# An antibody interface with a YdeI/OmpD-associated protein

The target is a YdeI/OmpD-associated family protein from Bacteroidota (residues unprefixed below): MKKSFIGEVTLHNSNLWGGHIKVPYEIAQFYSQKKVKRFICLLQKEIKINCAILSDGKGPFILINKEINKKLKKNIDETVLVELSPDDSKYGMEMPIEFEQCLMEDEAAYKFFENLSPGKQRNLIHLVLKIKNSDIRIRRSLSIIEHLNREQGELDFVKLNEVIKEFNQRFKIN

The starting antibody Fv, numbered sequentially along its heavy (H:) and light (L:) chains: VH: EVQLVQSGAEVKKPGSSVKVSCKASGYTIINDDIHWVRQAPGQSLEWIGYIQPLFGLTDYNQKFKNRATLTVDNPTNTAYMELSSLRSEDTAFYYCVNFKNSYSYWGQGTLVTVSS VL: DIQLTQSPSTLSASVGDRVTITCRASESISSNIKSEVTWFQQKPGKAPKLLMYANDKLGSGVPSRFSGSGSGTEFTLTISSLQPDDFATYYCQQDTPSYYSFGQGTKVEVK

Computed backbone of the complex, before any changes:
């Protein structure tokens, strides 16, 4: 889900901010529809920052501070190459799309998952990642969600394995 | 009563391997992660890795990833840590640990001494 | 690879003193990465004992004079009124991407 664009730099007359970079509406809309809020932003293929897409009624933009503006060495109305990618380091590992989509469809389970310790979150992600087949990933994800819902967010690997076995029998994949 | 009972002290030569056992009683290890942590005498704690016994999920401190192997024998309720290519710097107490939310259960420690 | 640095490394104190120990991550983990700090107490010749978990929650059976706080890259352990049983070494541990990090320890000793 990486997007690249040429951004126009606007400098701020402020002690706190160096300026901002306009983001094309279609790029901001693409990420908004996918509910992506945080990004790794690579400027001129050299300068990496964490950012969010903001709006102020004049359109979407990214803030840059004075230190970053100095490194860019750009004047008002000059352009920079911007590469945005979702900050998928949230859990310290790749989040499989199948698991994320299943969680997004079950608000209660998603809250339970988000309340787990970071180590437990990584354990569950790993259980899905070790599977290569997407349909089997979905079944595993639904088993995890069912377990979290049955146990009100308490992770119990023995009970989880029982749900996994139950779902494997009920939802066979040929 | 929850206990983690480790195997006895070991004296090893550089370049050899050691395998430390950790037998649990009072609970079944398959339901929790087992961590391994070491401490050189008079020094700070150092995390080696963990294993989730039921699914065999492992993760290691990068420092040990090429030399440490964590395994379990679920029928005997026992976890194992093997460390290969031993050096004098590996002289330490080695602990198995179950980190619960509000509790931690530690083995008694196994002194591994590496000397020629 | 994220390192935890505790300060001070050694602290001399008297019974009744308020003691504060700081644990800092060597780099800011991305603001969207969840992290939790656990605090341990260790006395000579014994395995560590859990004091605090999830940043600010007391371990089971831990006296209320212990408290924890912090988020992001900086966490603190406070002992409101030091007792004779509290002379020990204290470790922070953070669940971070790649592995579980320990701080180098803070020894609290008699003044």

All structures and outcomes here are predictions from modeled interfaces, not measurements.

## The light-chain loops and their heavy-chain neighbors

The first candidate, L:N32R, leaves predicted binding about level and is not kept. In CDR-L1, L:Asn32 hydrogen-bonds to Asp87, whereas arginine only grazes Lys90 as the antibody repositions.

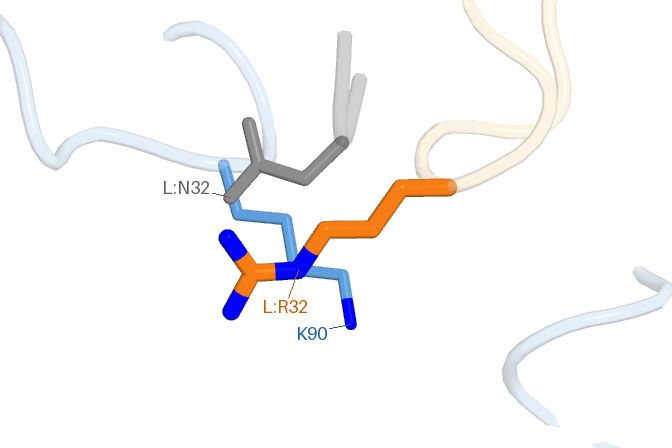
L:N32R near Lys90, with the old binder overlaid on the new pose (old side chain gray, new orange, target blue). Here and below, any dashes link polar atoms that lie close in one sampled model; some don't hold up in repeat predictions, and the text doesn't count them.

Combining H:Q52N, L:E36I and L:T96I brings a large predicted loss. The original residues touch Phe157, Pro118 and, through the backbone, Arg122, respectively. The variant cannot be placed reliably, and no single change can be blamed.

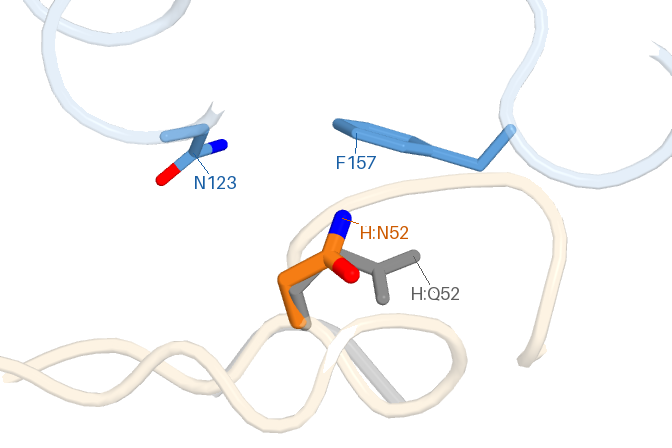
H:Q52N near Asn123 and Phe157, overlaid on the earlier design's pose.

L:Y99G, in CDR-L3, gives a predicted gain and becomes the running best. Neither residue holds a steady target contact, so the effect is probably indirect: removing the ring may let the loop settle closer. L:Pro97 now meets Pro118, L:Asp95 hydrogen-bonds to Ser117, and H:Tyr50 bonds to the Gly119 backbone, although contacts with Val158 and Asn115 lapse.

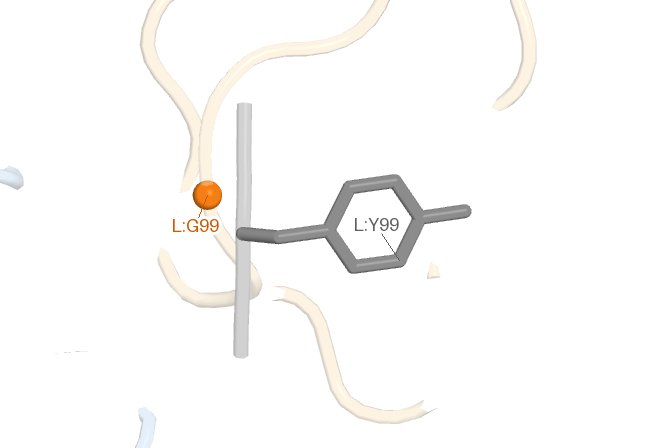
L:Y99G, with no target residue close enough to draw.

H:Y50F with L:P97E produces a large predicted loss. Phenylalanine in CDR-H2 still rests against Asn123 but lacks the hydroxyl that bonded to it and to Gly119. Glutamate keeps the backbone bond to Arg122 but gives up proline's contact with Pro118. Either could be costly.

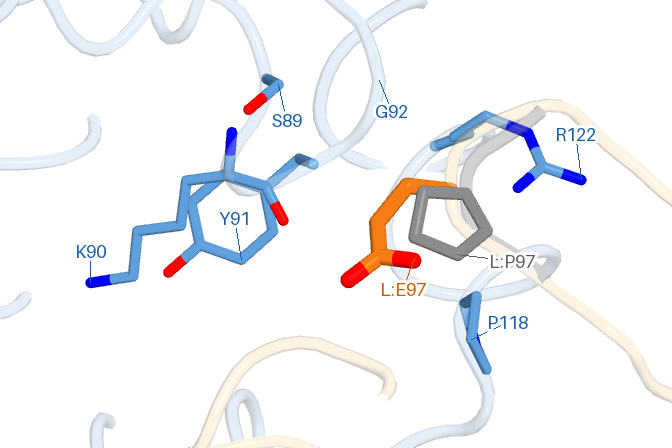
L:P97E beside Ser89 to Gly92, Pro118 and Arg122.

## CDR-H2 and the helix carrying Arg122

For H:T58D, the outcome is a predicted loss. Threonine brushes His126, while aspartate finds no steady partner. The antibody moves, forming a salt bridge from H:Asp32 to Lys120 but breaking the one from H:Asp59 to Arg122, along with hydrogen bonds to Ser117 and Gly119.

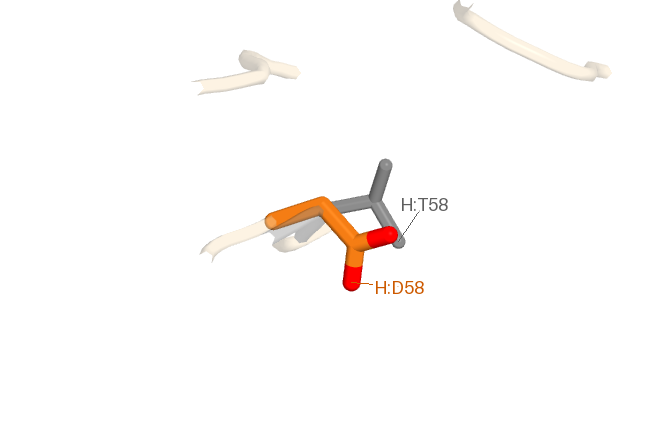
H:T58D, with the old binder overlaid on the new pose and no target residue close enough to draw.

Together, H:D59Y and L:D95E yield a predicted gain, and both enter the running best. H:Tyr59 trades aspartate's salt bridge for a broader footprint, lying against Gly92, Met93 and Arg122 and hydrogen-bonding to the Gly92 backbone. L:Glu95 loses the Ser117 bond but pairs with Arg122, which also gains a bond from H:Tyr50. The pair may work by dividing the labor, one covering surface and the other balancing charge.

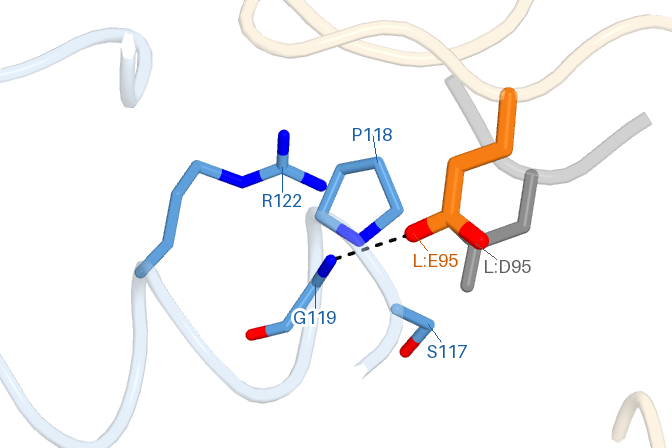
L:D95E beside Ser117, Pro118, Gly119 and Arg122.

A predicted loss follows H:N31R with H:Y50F. In CDR-H1, arginine turns the hydrogen bond with Asp156 into a salt bridge but drops the bond to the Phe157 backbone. H:Phe50 forfeits tyrosine's bonds to Gly119, Arg122 and Asn123, and H:Tyr59 loosens from Gly92 and Met93. Both candidates containing H:Phe50 lose, which suggests the hydroxyl matters, though neither isolates it.

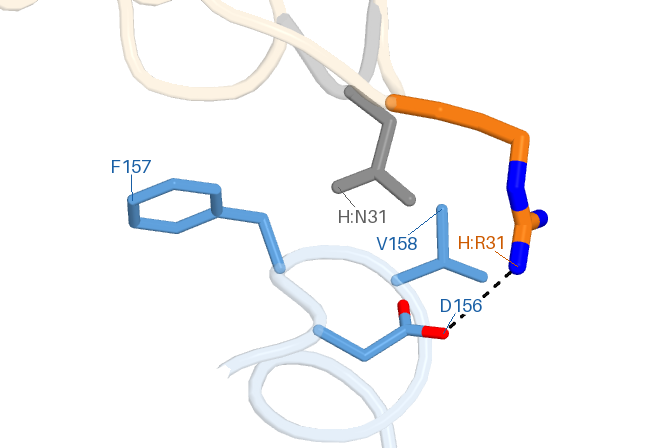
H:N31R beside Asp156, Phe157 and Val158.

H:T58D, made on the present running best, is a predicted gain and is carried forward. Threonine's glancing contact with His126 becomes a hydrogen bond from the residue's backbone. Since the same change lost earlier, context evidently matters. Perhaps aspartate is easier to accommodate once its neighbor at H:59 is no longer acidic.

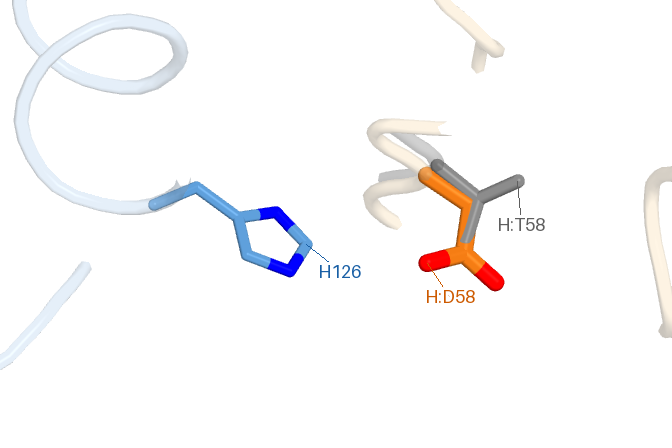
H:T58D beside His126.

H:Y50W causes a large predicted loss. Tyrosine hydrogen-bonds to Arg122 and Asn123, but with tryptophan no dependable complex emerges. The larger ring, lacking a hydroxyl, probably fits this polar spot poorly.

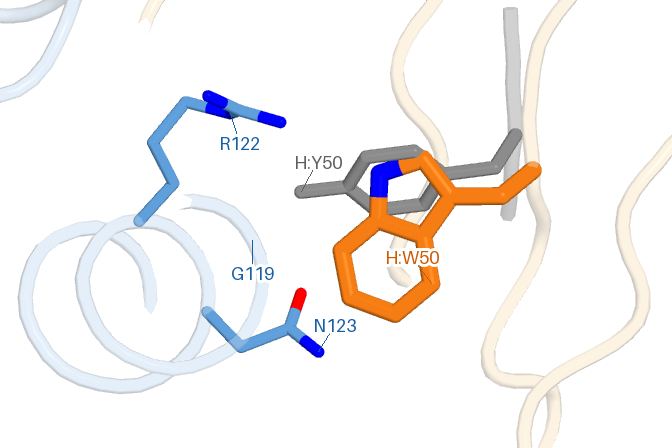
H:Y50W beside Gly119, Arg122 and Asn123.

With H:L57A, the predicted loss is large. Leucine spans Asn123, His126, Leu127 and Lys130 along the helix, while alanine reaches only His126. H:Tyr50 and H:Tyr59 also shed packing contacts, so leucine seems both to fill space and to steady its neighbors.

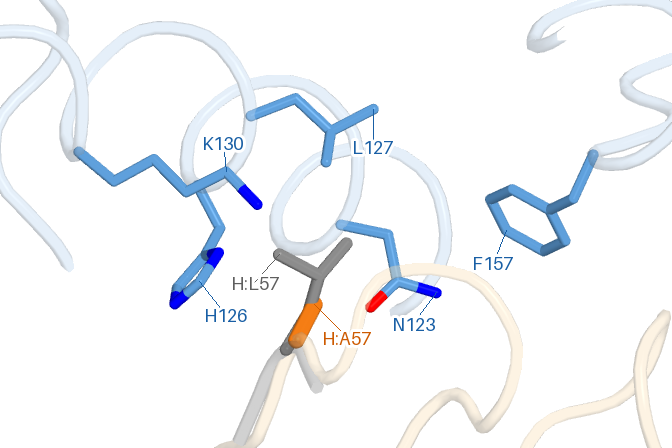
H:L57A beside Asn123, His126, Leu127, Lys130 and Phe157.

## The target's Ser89 to Met93 loop and its surroundings

Reverting with H:Y59D leads to a large predicted loss. Aspartate regains its salt bridge to Arg122 but leaves Gly92 and Met93 uncovered. The antibody shifts, and CDR-H1 loses hydrogen bonds to Asp156, Phe157 and Asn123. This single change shows that tyrosine's coverage is worth more here than the charge pair.

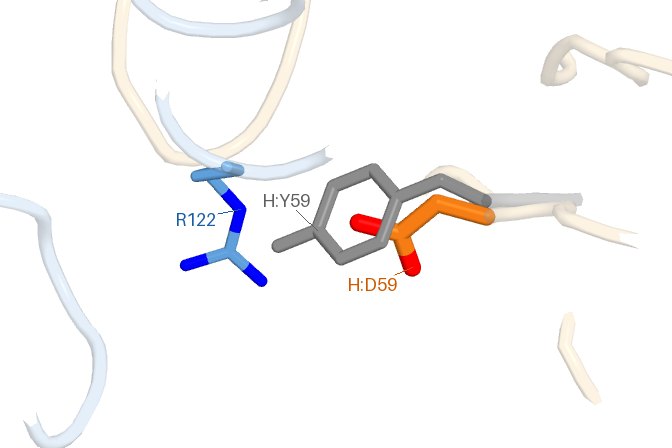
H:Y59D beside Arg122, with the old binder overlaid on the new pose.

The combination of H:Y59D, L:N32D and L:I33G also gives a large predicted loss. H:Asp59 scarcely reaches Arg122, L:Asp32 stays marginal near Glu114, and glycine removes isoleucine's contact with Pro118. Losing the tyrosine could be enough to explain this, so the light-chain changes are hard to judge.

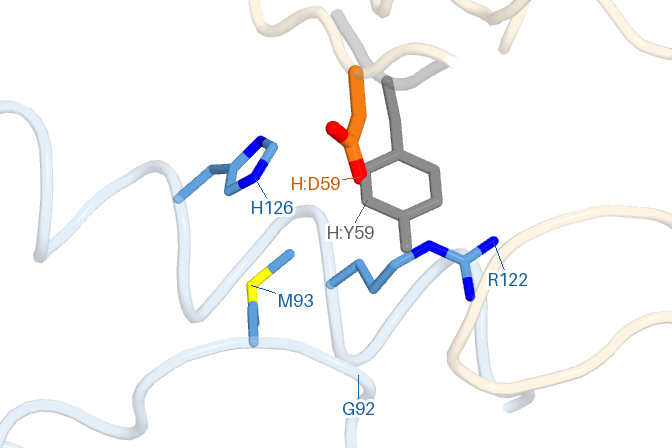
H:Y59D beside Gly92, Met93, Arg122 and His126.

H:L54F, L:P97I and L:G99Y together incur a large predicted loss. Phenylalanine keeps leucine's partners, Phe157, Val158 and Asn161. Isoleucine leaves Tyr91 for Gln121, and L:Tyr99, like glycine, only skims Arg122. The antibody reorients and H:Tyr59 disengages from Gly92 and Met93. A reshaped CDR-L3 is one possible cause.

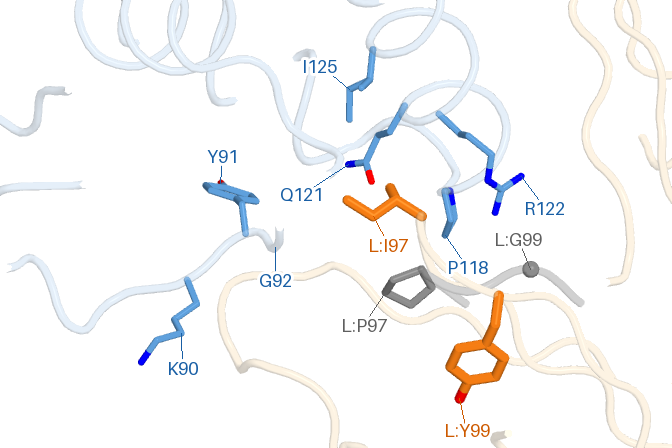
L:P97I and L:G99Y beside Lys90 to Gly92, Pro118, Gln121, Arg122 and Ile125.

Pairing H:Y59D with L:P97I results in a large predicted loss. Isoleucine touches Tyr91 and Gly92 but lacks proline's backbone bond to Arg122. H:Asp59 makes little contact, and CDR-H1 again loses its bonds to Asp156, Phe157 and Asn123. Isoleucine does not make up for the missing tyrosine.

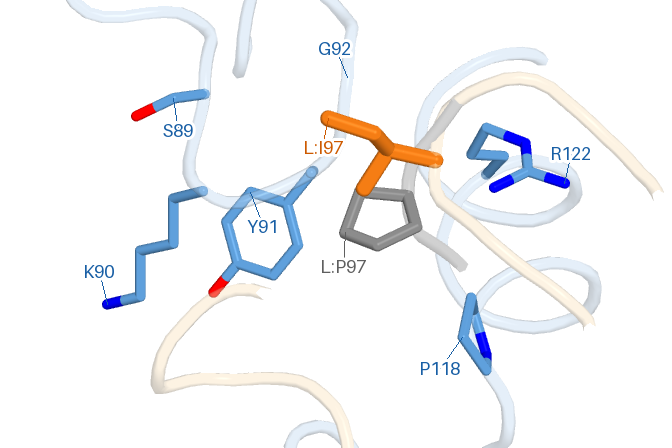
L:P97I beside Ser89 to Gly92, Pro118 and Arg122.

## Polar contacts across CDR-H1, CDR-L1 and CDR-L3

H:D33N, L:N32R and L:E95D deliver a predicted gain and form the new running best. H:Asn33 preserves the Asn123 hydrogen bond without a charge, although H:Tyr50 loses touch with that residue. L:Arg32 replaces asparagine's faint contacts with a salt bridge to Glu114, despite lying against the like-charged Lys90. L:Asp95 forms an Arg122 salt bridge that glutamate no longer held in the running best. These charge pairs may explain the gain, but the credit cannot be divided, and L:N32R alone made little difference earlier.

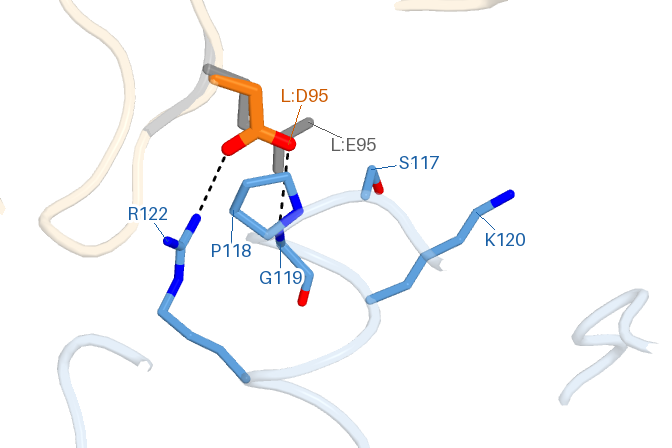
L:E95D beside Ser117 to Lys120 and Arg122.

L:S98Q makes no appreciable predicted difference, and serine stays. Serine lightly touches Arg122, while glutamine reaches the Ser89 backbone with a hydrogen bond. That bond may do little more than replace one to water.

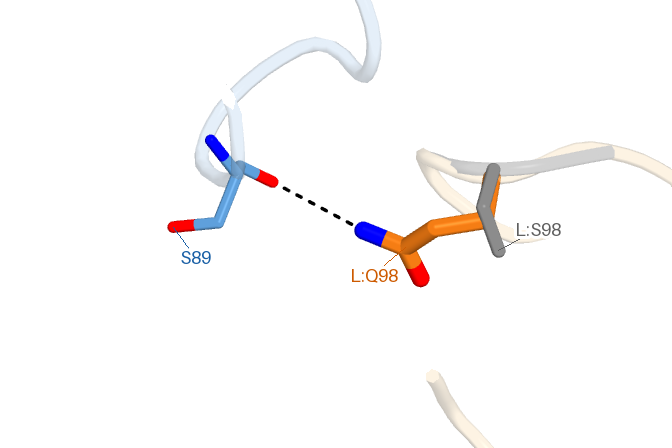
L:S98Q beside Ser89.

## What the target favors

The best design overall carries H:D33N, H:T58D, H:D59Y, L:N32R and L:Y99G, with L:95 back at aspartate. Its modeled interface is confident, and its predicted gain over the start is large.

Its sequence: VH: EVQLVQSGAEVKKPGSSVKVSCKASGYTIINDNIHWVRQAPGQSLEWIGYIQPLFGLDYYNQKFKNRATLTVDNPTNTAYMELSSLRSEDTAFYYCVNFKNSYSYWGQGTLVTVSS VL: DIQLTQSPSTLSASVGDRVTITCRASESISSRIKSEVTWFQQKPGKAPKLLMYANDKLGSGVPSRFSGSGSGTEFTLTISSLQPDDFATYYCQQDTPSGYSFGQGTKVEVK

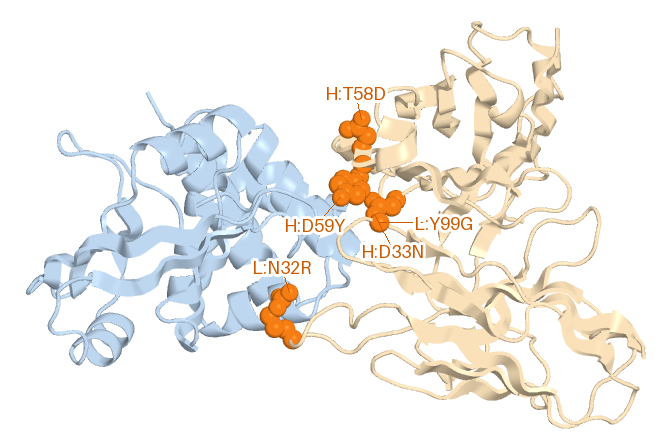
The final complex, with the target pale blue, the binder pale orange and side chains that differ from the start as orange spheres.

The predictions favor a binder that grips the helix from Pro118 to Lys130, with CDR-H2 doing much of the work. Single changes most clearly support tyrosine at H:59 to cover Gly92, Met93 and Arg122, tyrosine at H:50 to hydrogen-bond with Arg122, and leucine at H:57 to lie along Asn123, His126 and Leu127. H:Leu54 and H:Phe55 supply nonpolar contact around Phe157, though neither is tested alone.

Around this core, the favored design has hydrogen-bonding side chains at H:31 and H:33, an acid at L:95 for Arg122, and arginine at L:32 for Glu114. L:Ile33 covers Pro118 and L:Pro97 meets Tyr91. Glycine is preferred to tyrosine at L:99, while aspartate at H:58 helps only in the later setting that includes H:Tyr59.

The predictions argue against tryptophan at H:50, alanine at H:57 and a return to aspartate at H:59. More tentatively, they discourage removing the H:Tyr50 hydroxyl or replacing L:Pro97. An added salt bridge or hydrogen bond is no guarantee of a predicted gain, especially when it displaces broad packing.